Researcher: A phenylalanine follows two prolines in a loop of our target, a GIY-YIG domain-containing protein from Hyphomicrobium. The binder facing it is a nanobody, and both chains are numbered sequentially.

The target is: MGLQGFAPQKNVERIPAVYWPGVSGALHLHWAFSCRELPPFAAGHFNYVFVRSMPDGERTPLFIGETANFIERMQDHEQWRNAICLGMNEVHVNLSADSYWGRRLIESDLLQTHRPPLNRG

The starting binder is: EVQLVESGGGLVQPGGSLRLSCTTSTSDFTNIAIGWYRQAPGKQRELVASILGDGSADYADSMKGRFTISRDNARNTVFLEMNNLTTEDTAVYYCNAFIIFPDDELASYWGQGTQVTVSS

Predicted starting complex, target first:
């Protein structure tokens, strides 16, 4: 919950914005979530980055992907366990694409800039 | 100010059914997802079901076939129909919405919860 004993209920949480640059020069807006508490739209369509976030604020992309159903994807996502072993603690979610092709363009743009260790192959 | 109000909880016998409602206080925002979570005593909060603005829905595996999420956009209300309830379904049920504001800010809003108790 993270809210207790204050004035009129504080039941709102602002989600941190993180911009990941792509090779096109675009800055792709993402929303940073703890990997321990995924949002309810995890069943939806979005682009995502598995991220290791350090106390000094450094963020390292470990895997870049897109999905039409993140919950189903996560049930057998081989890179989830690998990312956890590499210290993943955040999932960054980009909601800007309206279509499969839009998500693929964003994914490709990010992959050509960042080359995360778990996307090698 | 956005508020979410849950209702429809209560006491029900095993095998029974309940319908929960979550109503938002305003329609001045882009609603991208509404989800139902539950939290039993001593356990972590878990996602039960979610529904997007276009009506597409998904469910946690243990709820498939028993729970149905739906929305009535005209009334800004999301429903969770729960069937074949067991004592394992006893929990406080929370509705949660993610809302994007015009200045590209994303916020998560929680209701106060509604208690569901499944007991003989």
């Amino acid at each position: 919950m993270g809210l207790q004993g204050f004035a009129p209920q504080k039941n709102v949480e602002r989600i941190p914005a993180v911009y990941w640059p792509g090779v096109s020069g675009a800055l792709h807006l993402h929303w940073a979530f703890s990997c321990r508490e995924l949002p309810p739209f995890a069943a939806g369509h979005f682009n995502y980055v598995f991220v290791r976030s350090m106390p000094d604020g450094e963020r390292t992309p470990l895997f870049i992907g897109e999905t039409a159903n993140f919950i189903e994807r996560m049930q057998d996502h081989e890179q989830w366990r690998n990312a956890i072993c590499l210290g993943m603690n955040e999932v960054h979610v980009n909601l800007s694409a309206d279509s499969y092709w839009g998500r693929r363009l964003i994914e490709s743009d990010l992959l050509q800039t960042h080359r995360p260790p778990l996307n090698r192959g | 100010e956005v508020q979410l109000v849950e209702s429809g909880g209560g006491l029900v016998q095993p095998g029974g059914s309940l319908r929960l409602s979550c109503t938002t206080s305003t329609s001045d925002f882009t609603n991208i997802a509404i989800g139902w979570y539950r939290q039993a005593p001593g356990k972590q909060r878990e996602l039960v079901a979610s529904i997007l603005g276009d009506g597409s829905a998904d469910y946690a595996d243990s709820m498939k076939g028993r729970f149905t999420i739906s929305r009535d956009n005209a009334r800004n209300t999301v429903f969770l129909e729960m069937n074949n309830l067991t004592t394992e379904d006893t929990a406080v049920y929370y509705c949660n919405a993610f809302i994007i504001f015009p200045d590209d800010e994303l916020a998560s809003y929680w209701g106060q919860g509604t208690q569901v108790t499944v007991s003989s």

Modeller: All structures and binding outcomes here are computed rather than measured. Each mutant alters the template, meaning the best binder so far.

Researcher: Take L106F/Y109E in CDR3. L106 pairs backbones with target I15 and touches target I15 and W31; Y109 meets target V12. Is predicted binding more or less avid?

Modeller: Much less, with no reliable pose. These nonpolar contacts may tolerate extra bulk or charge poorly.

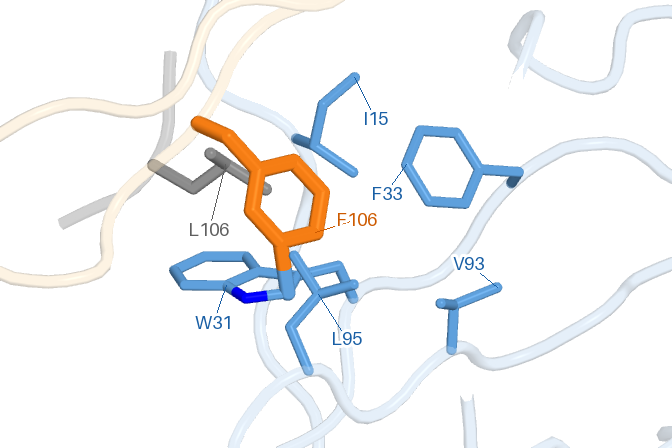
L106F near target I15, W31 and F33, with the old side chain gray, the new orange and target residues blue. The close-ups each come from a single predicted structure, whose polar contacts are dashed; the discussion ignores those that don't recur across predictions.

Researcher: In F98L/L106R, the original F98 lies against target I15, F33, P39, P40 and F41. Does the modelled grip weaken or strengthen?

Modeller: It weakens sharply, leaving the placement uncertain. Arginine plausibly brings unwelcome charge to L106's hydrophobic patch, though neither substitution is isolated.

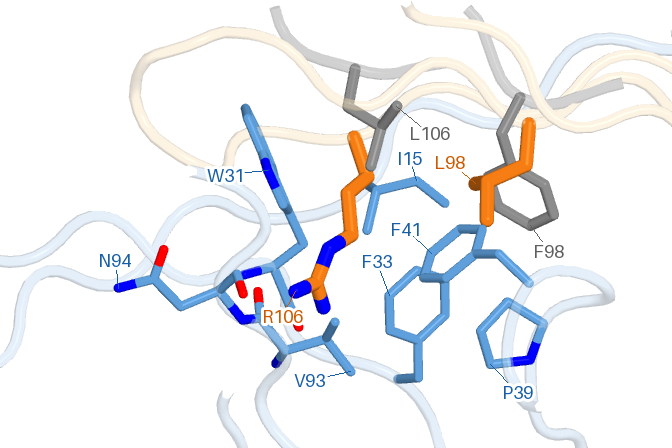
F98L/L106R laid onto the template's pose, near target I15, W31, F33 and F41.

Researcher: A33L/F98S changes two residues touching target F41. Is it predicted to stick better?

Modeller: No, far worse, and no convincing complex forms. Serine probably strips away hydrophobic contact, while leucine may crowd the loop.

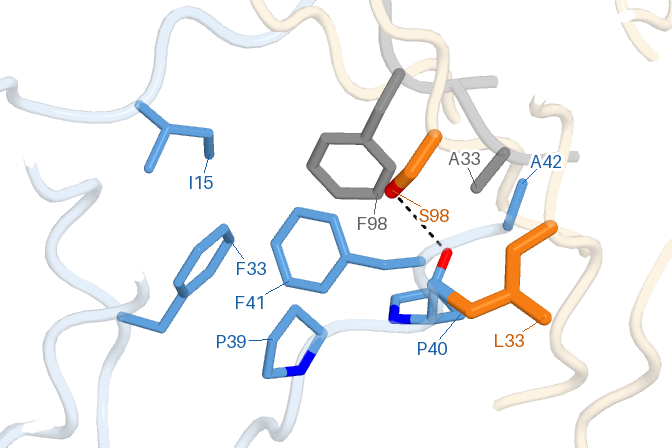
A33L/F98S beside target F33, P40 and F41.

Researcher: In CDR2, S50 hydrogen-bonds to target P40's backbone and L52 touches target F41. Is S50I/L52S expected to bind more avidly or less?

Modeller: Far less, without a dependable pose. Losing serine's hydroxyl or leucine's nonpolar surface could each contribute.

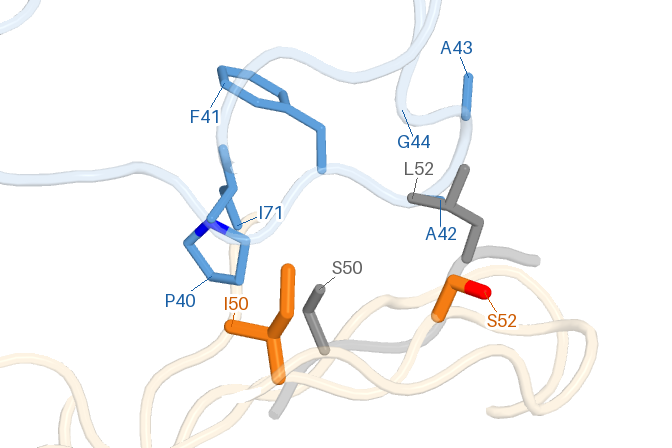
S50I/L52S beside target P40, F41 and A42.

Researcher: What does A33R/L106F do to the predicted grip, given the existing contacts with target F41, I15 and W31?

Modeller: It weakens it greatly, and the binder finds no settled position. Both larger side chains may be hard to accommodate.

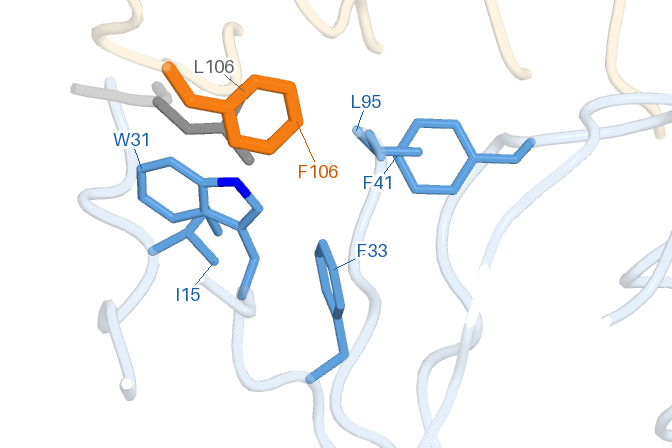
L106F among target I15, W31, F33 and F41.

Researcher: Binder G35 grazes target P40, and binder D58 grazes target A43 and N69. Does G35D/D58E stick better in the model?

Modeller: No, much worse, with no trustworthy arrangement. I suspect the cost of burying aspartate where glycine had no side chain.

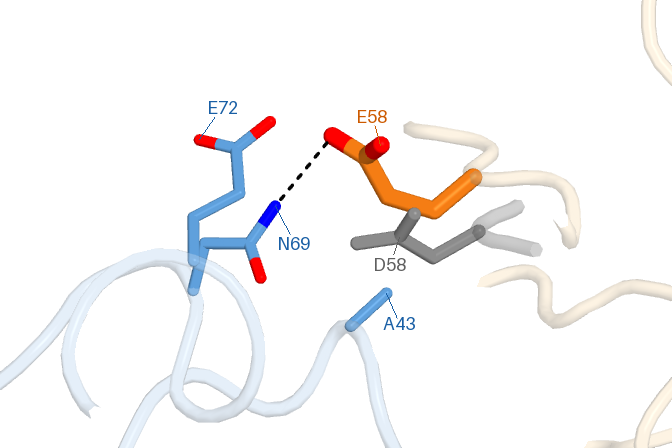
D58E near target A43, N69 and E72.

Researcher: I32V/S50P alters a CDR1 contact with target F41 and the hydrogen bond to target P40. Is computed binding more or less avid?

Modeller: Apparently neither, so the template stays. V32 loses steady contact, while P50 trades the hydrogen bond for packing against target P40, A43 and I71. Gains and losses may cancel.

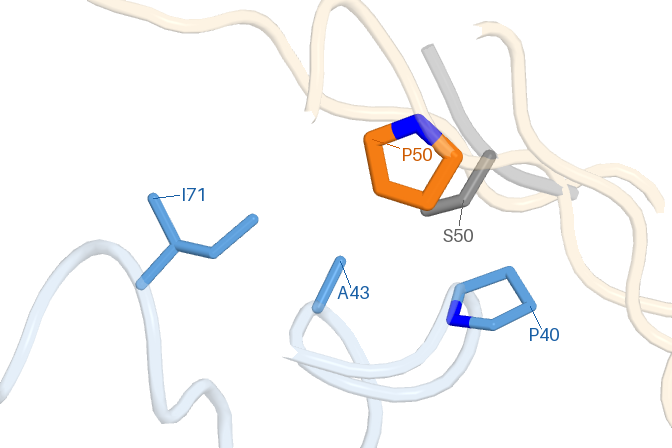
S50P beside target P40, A43 and I71.

Researcher: Does S50R/L52I, at the contacts with target P40 and F41, loosen or tighten the predicted grip?

Modeller: It loosens it severely, and the pose is unresolved. Arginine may be too long for a space that accepts serine or proline.

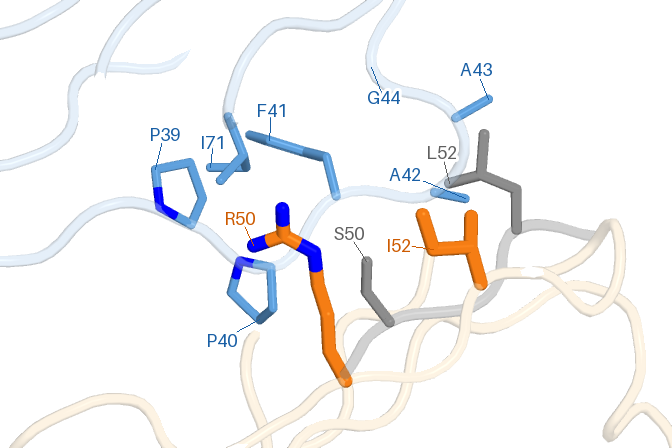
S50R/L52I along target P40, F41, A42 and A43.

Researcher: L106V/Y109H revisits the contacts with target I15, W31 and V12. Is it expected to stick better?

Modeller: No, far worse, with no credible placement. Valine may lack leucine's reach, although histidine could also be responsible.

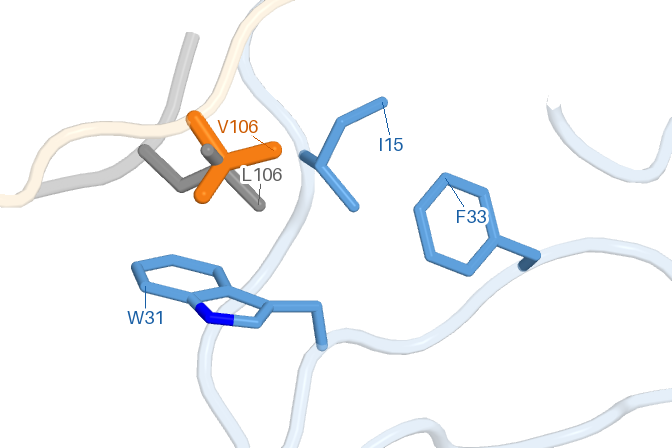
L106V near target I15, W31 and F33.

Researcher: F98L/D103G replaces the ring against the target's hydrophobic patch and a CDR3 aspartate without lasting contacts. Is predicted binding more or less avid?

Modeller: More, and this becomes the template. L98 keeps target F33, P40 and F41, while G103 makes no steady contact. Binder S50 gains a hydrogen bond to target A42's backbone, though binder A33 and L52 stop packing against target F41. Leucine may let the interface resettle, or glycine may relax CDR3.

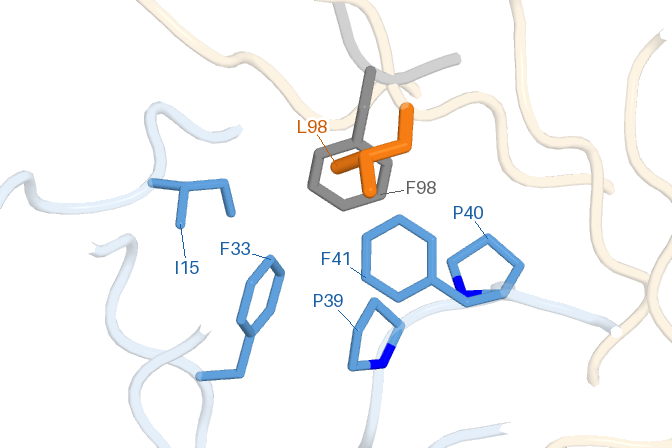
F98L among target I15, F33, P39, P40 and F41.

Researcher: L52I/L98F restores that phenylalanine and replaces a leucine now only brushing the target loop. Does the modelled grip weaken or strengthen?

Modeller: It weakens. F98 regains target I15 and I52 meets target F41, but two framework links disappear: binder Y37's hydrogen bond to target L38, and binder R45's salt bridge with target E37. Their loss may outweigh the added packing.

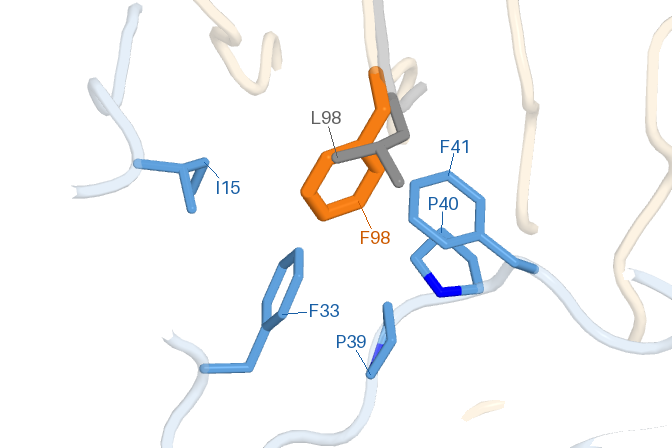
L98F among target I15, F33, P40 and F41.

Researcher: Binder A107 skims the target strand from V12 to R14, and Y109 rests on target V12. Is A107S/Y109R predicted to stick better?

Modeller: No, much worse. S107 still skims the strand and R109 keeps target V12, while binder L47 loses target P40. These contacts hardly explain so large a drop.

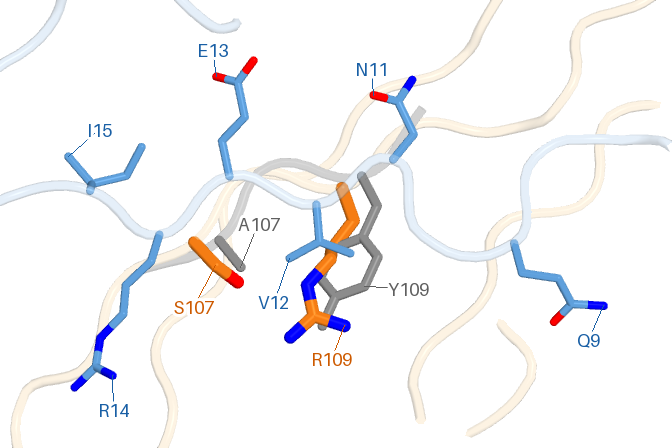
A107S/Y109R along target V12, E13 and R14.

Researcher: I34T/A107L changes that same alanine and a CDR1 residue scarcely reaching target P40. Is computed binding more or less avid?

Modeller: Far more, and both substitutions enter the template. L107 lies against target V12 and R14, and binder E105 adds packing against that arginine, though L106 loses target F33. T34 remains peripheral. Leucine covering the strand is a plausible cause, but threonine's share is unknown.

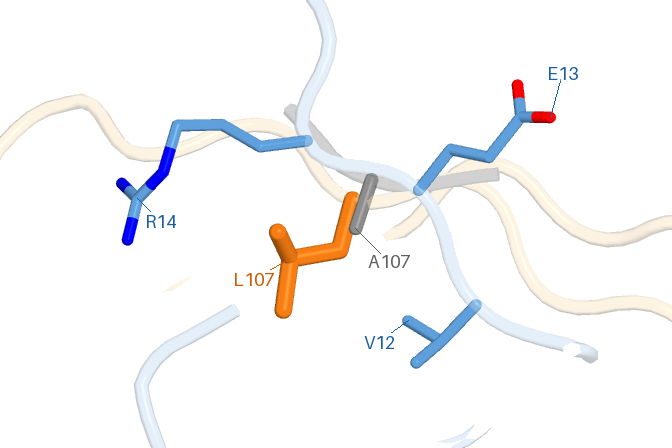
A107L beside target V12, E13 and R14.

Researcher: Binder S56 brushes target A42 and A43; S108 pairs backbones with target E13 and touches target I15. Does S56Y/S108L weaken or strengthen the predicted grip?

Modeller: It weakens it. Y56 packs against both alanines and L108 adds packing against target E13, yet binder L47 loses target P40. The extra bulk may shift the binder.

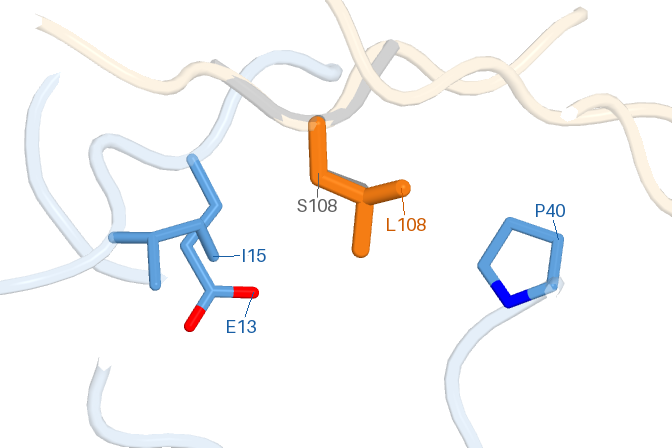
S108L near target E13, I15 and P40.

Researcher: Binder L52 now contacts target F41 and A42, while D104 only grazes target W31. Does L52I/D104P stick better in the model?

Modeller: Yes, and it becomes the template. I52 keeps both contacts and P104 settles against target W31, although E105 loses its packing against target R14. Proline may suit the aromatic face and stiffen CDR3, but the pair shares the credit.

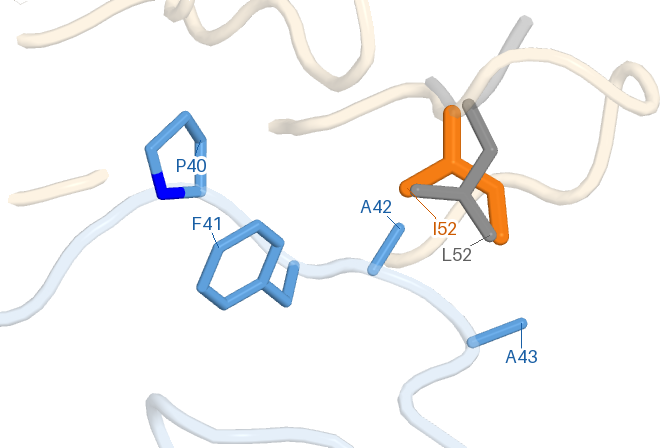
L52I beside target P40, F41 and A42.

Researcher: G35N/I52P changes the glycine skimming target P40 and the isoleucine against target F41 and A42. Is binding expected to be more or less avid?

Modeller: Less. N35 packs against target P40, but P52 loses steady contact and the framework links to target E37 and L38 vanish. Filling the space beside glycine may displace the target loop.

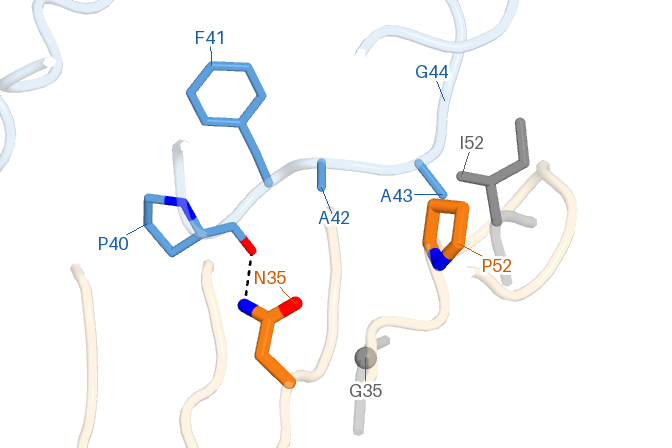
G35N/I52P near target P40, F41 and A42.

Researcher: Binder A57 lightly touches target A42, and L106 still contacts target I15 and W31. How does A57S/L106Q affect the predicted grip?

Modeller: It weakens it drastically, leaving no reliable complex. Glutamine's polar amide probably suits that hydrophobic patch poorly.

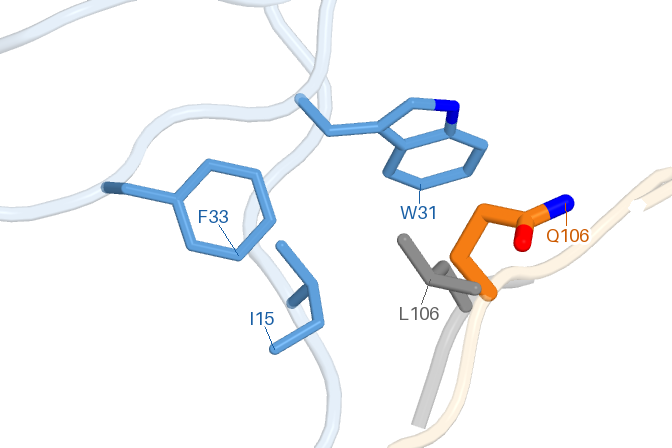
L106Q near target I15, W31 and F33.

Researcher: Y59R/L106I changes that leucine and a tyrosine whose backbone hydrogen-bonds to target R73. Is this mutant predicted to stick better?

Modeller: No, worse. I106 preserves leucine's contacts, but R59 loses the bond and merely brushes target A43. Binder S50 and D58 also lose packing against target A42. Repulsion from target R73 could contribute, as could isoleucine's branching.

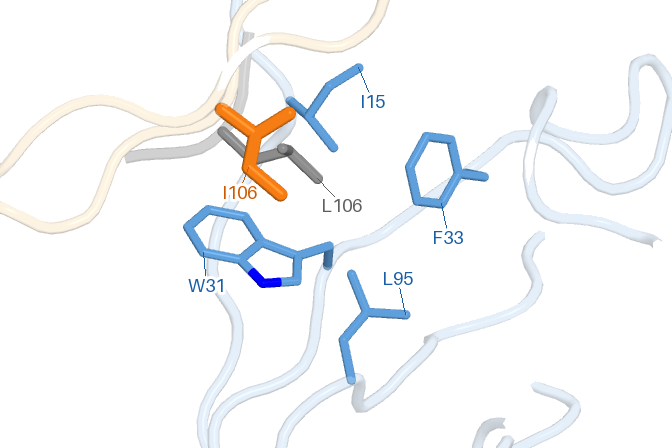
L106I among target I15, W31, F33 and L95.

Researcher: Which design comes out best overall?

Modeller: The one carrying I34T/L52I/F98L/D103G/D104P/A107L, with a confidently modelled interface and far better predicted binding than the start.

Its sequence is: EVQLVESGGGLVQPGGSLRLSCTTSTSDFTNIATGWYRQAPGKQRELVASIIGDGSADYADSMKGRFTISRDNARNTVFLEMNNLTTEDTAVYYCNALIIFPGPELLSYWGQGTQVTVSS

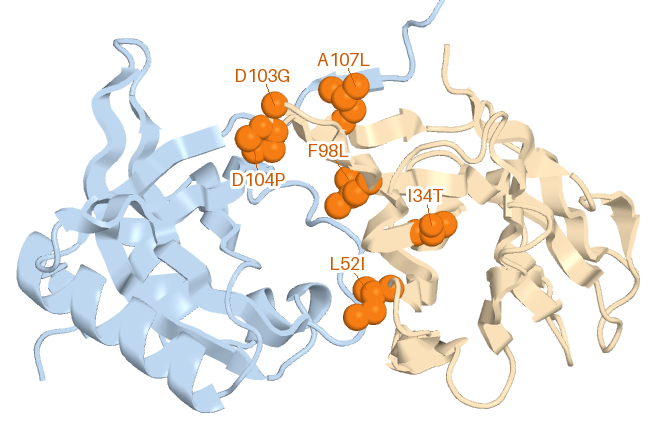
The final complex, with the target pale blue, the binder pale orange and side chains differing from the start as orange spheres.

Researcher: What does this target want from a binder?

Modeller: The substitutions come in pairs, so individual preferences are inferred. Around target P40 and F41, the predictions favor moderate nonpolar side chains at binder L98 and I52, with small ones at binder A33, G35 and S50.

Along target N11 to I15, they favor backbone pairing through binder L106, S108 and W110, with L107 and Y109 covering target V12. Binder P104 and L106 supply nonpolar surface for target W31. Polar links complete the interface: binder Y37 to target L38, binder R45 to target E37, and binder D58, Y59 and D61 to target R73.

The predictions argue against crowding the small positions, sacrificing framework links for extra packing, or replacing binder Y109 or L106. Every mutant lacking that leucine fares worse.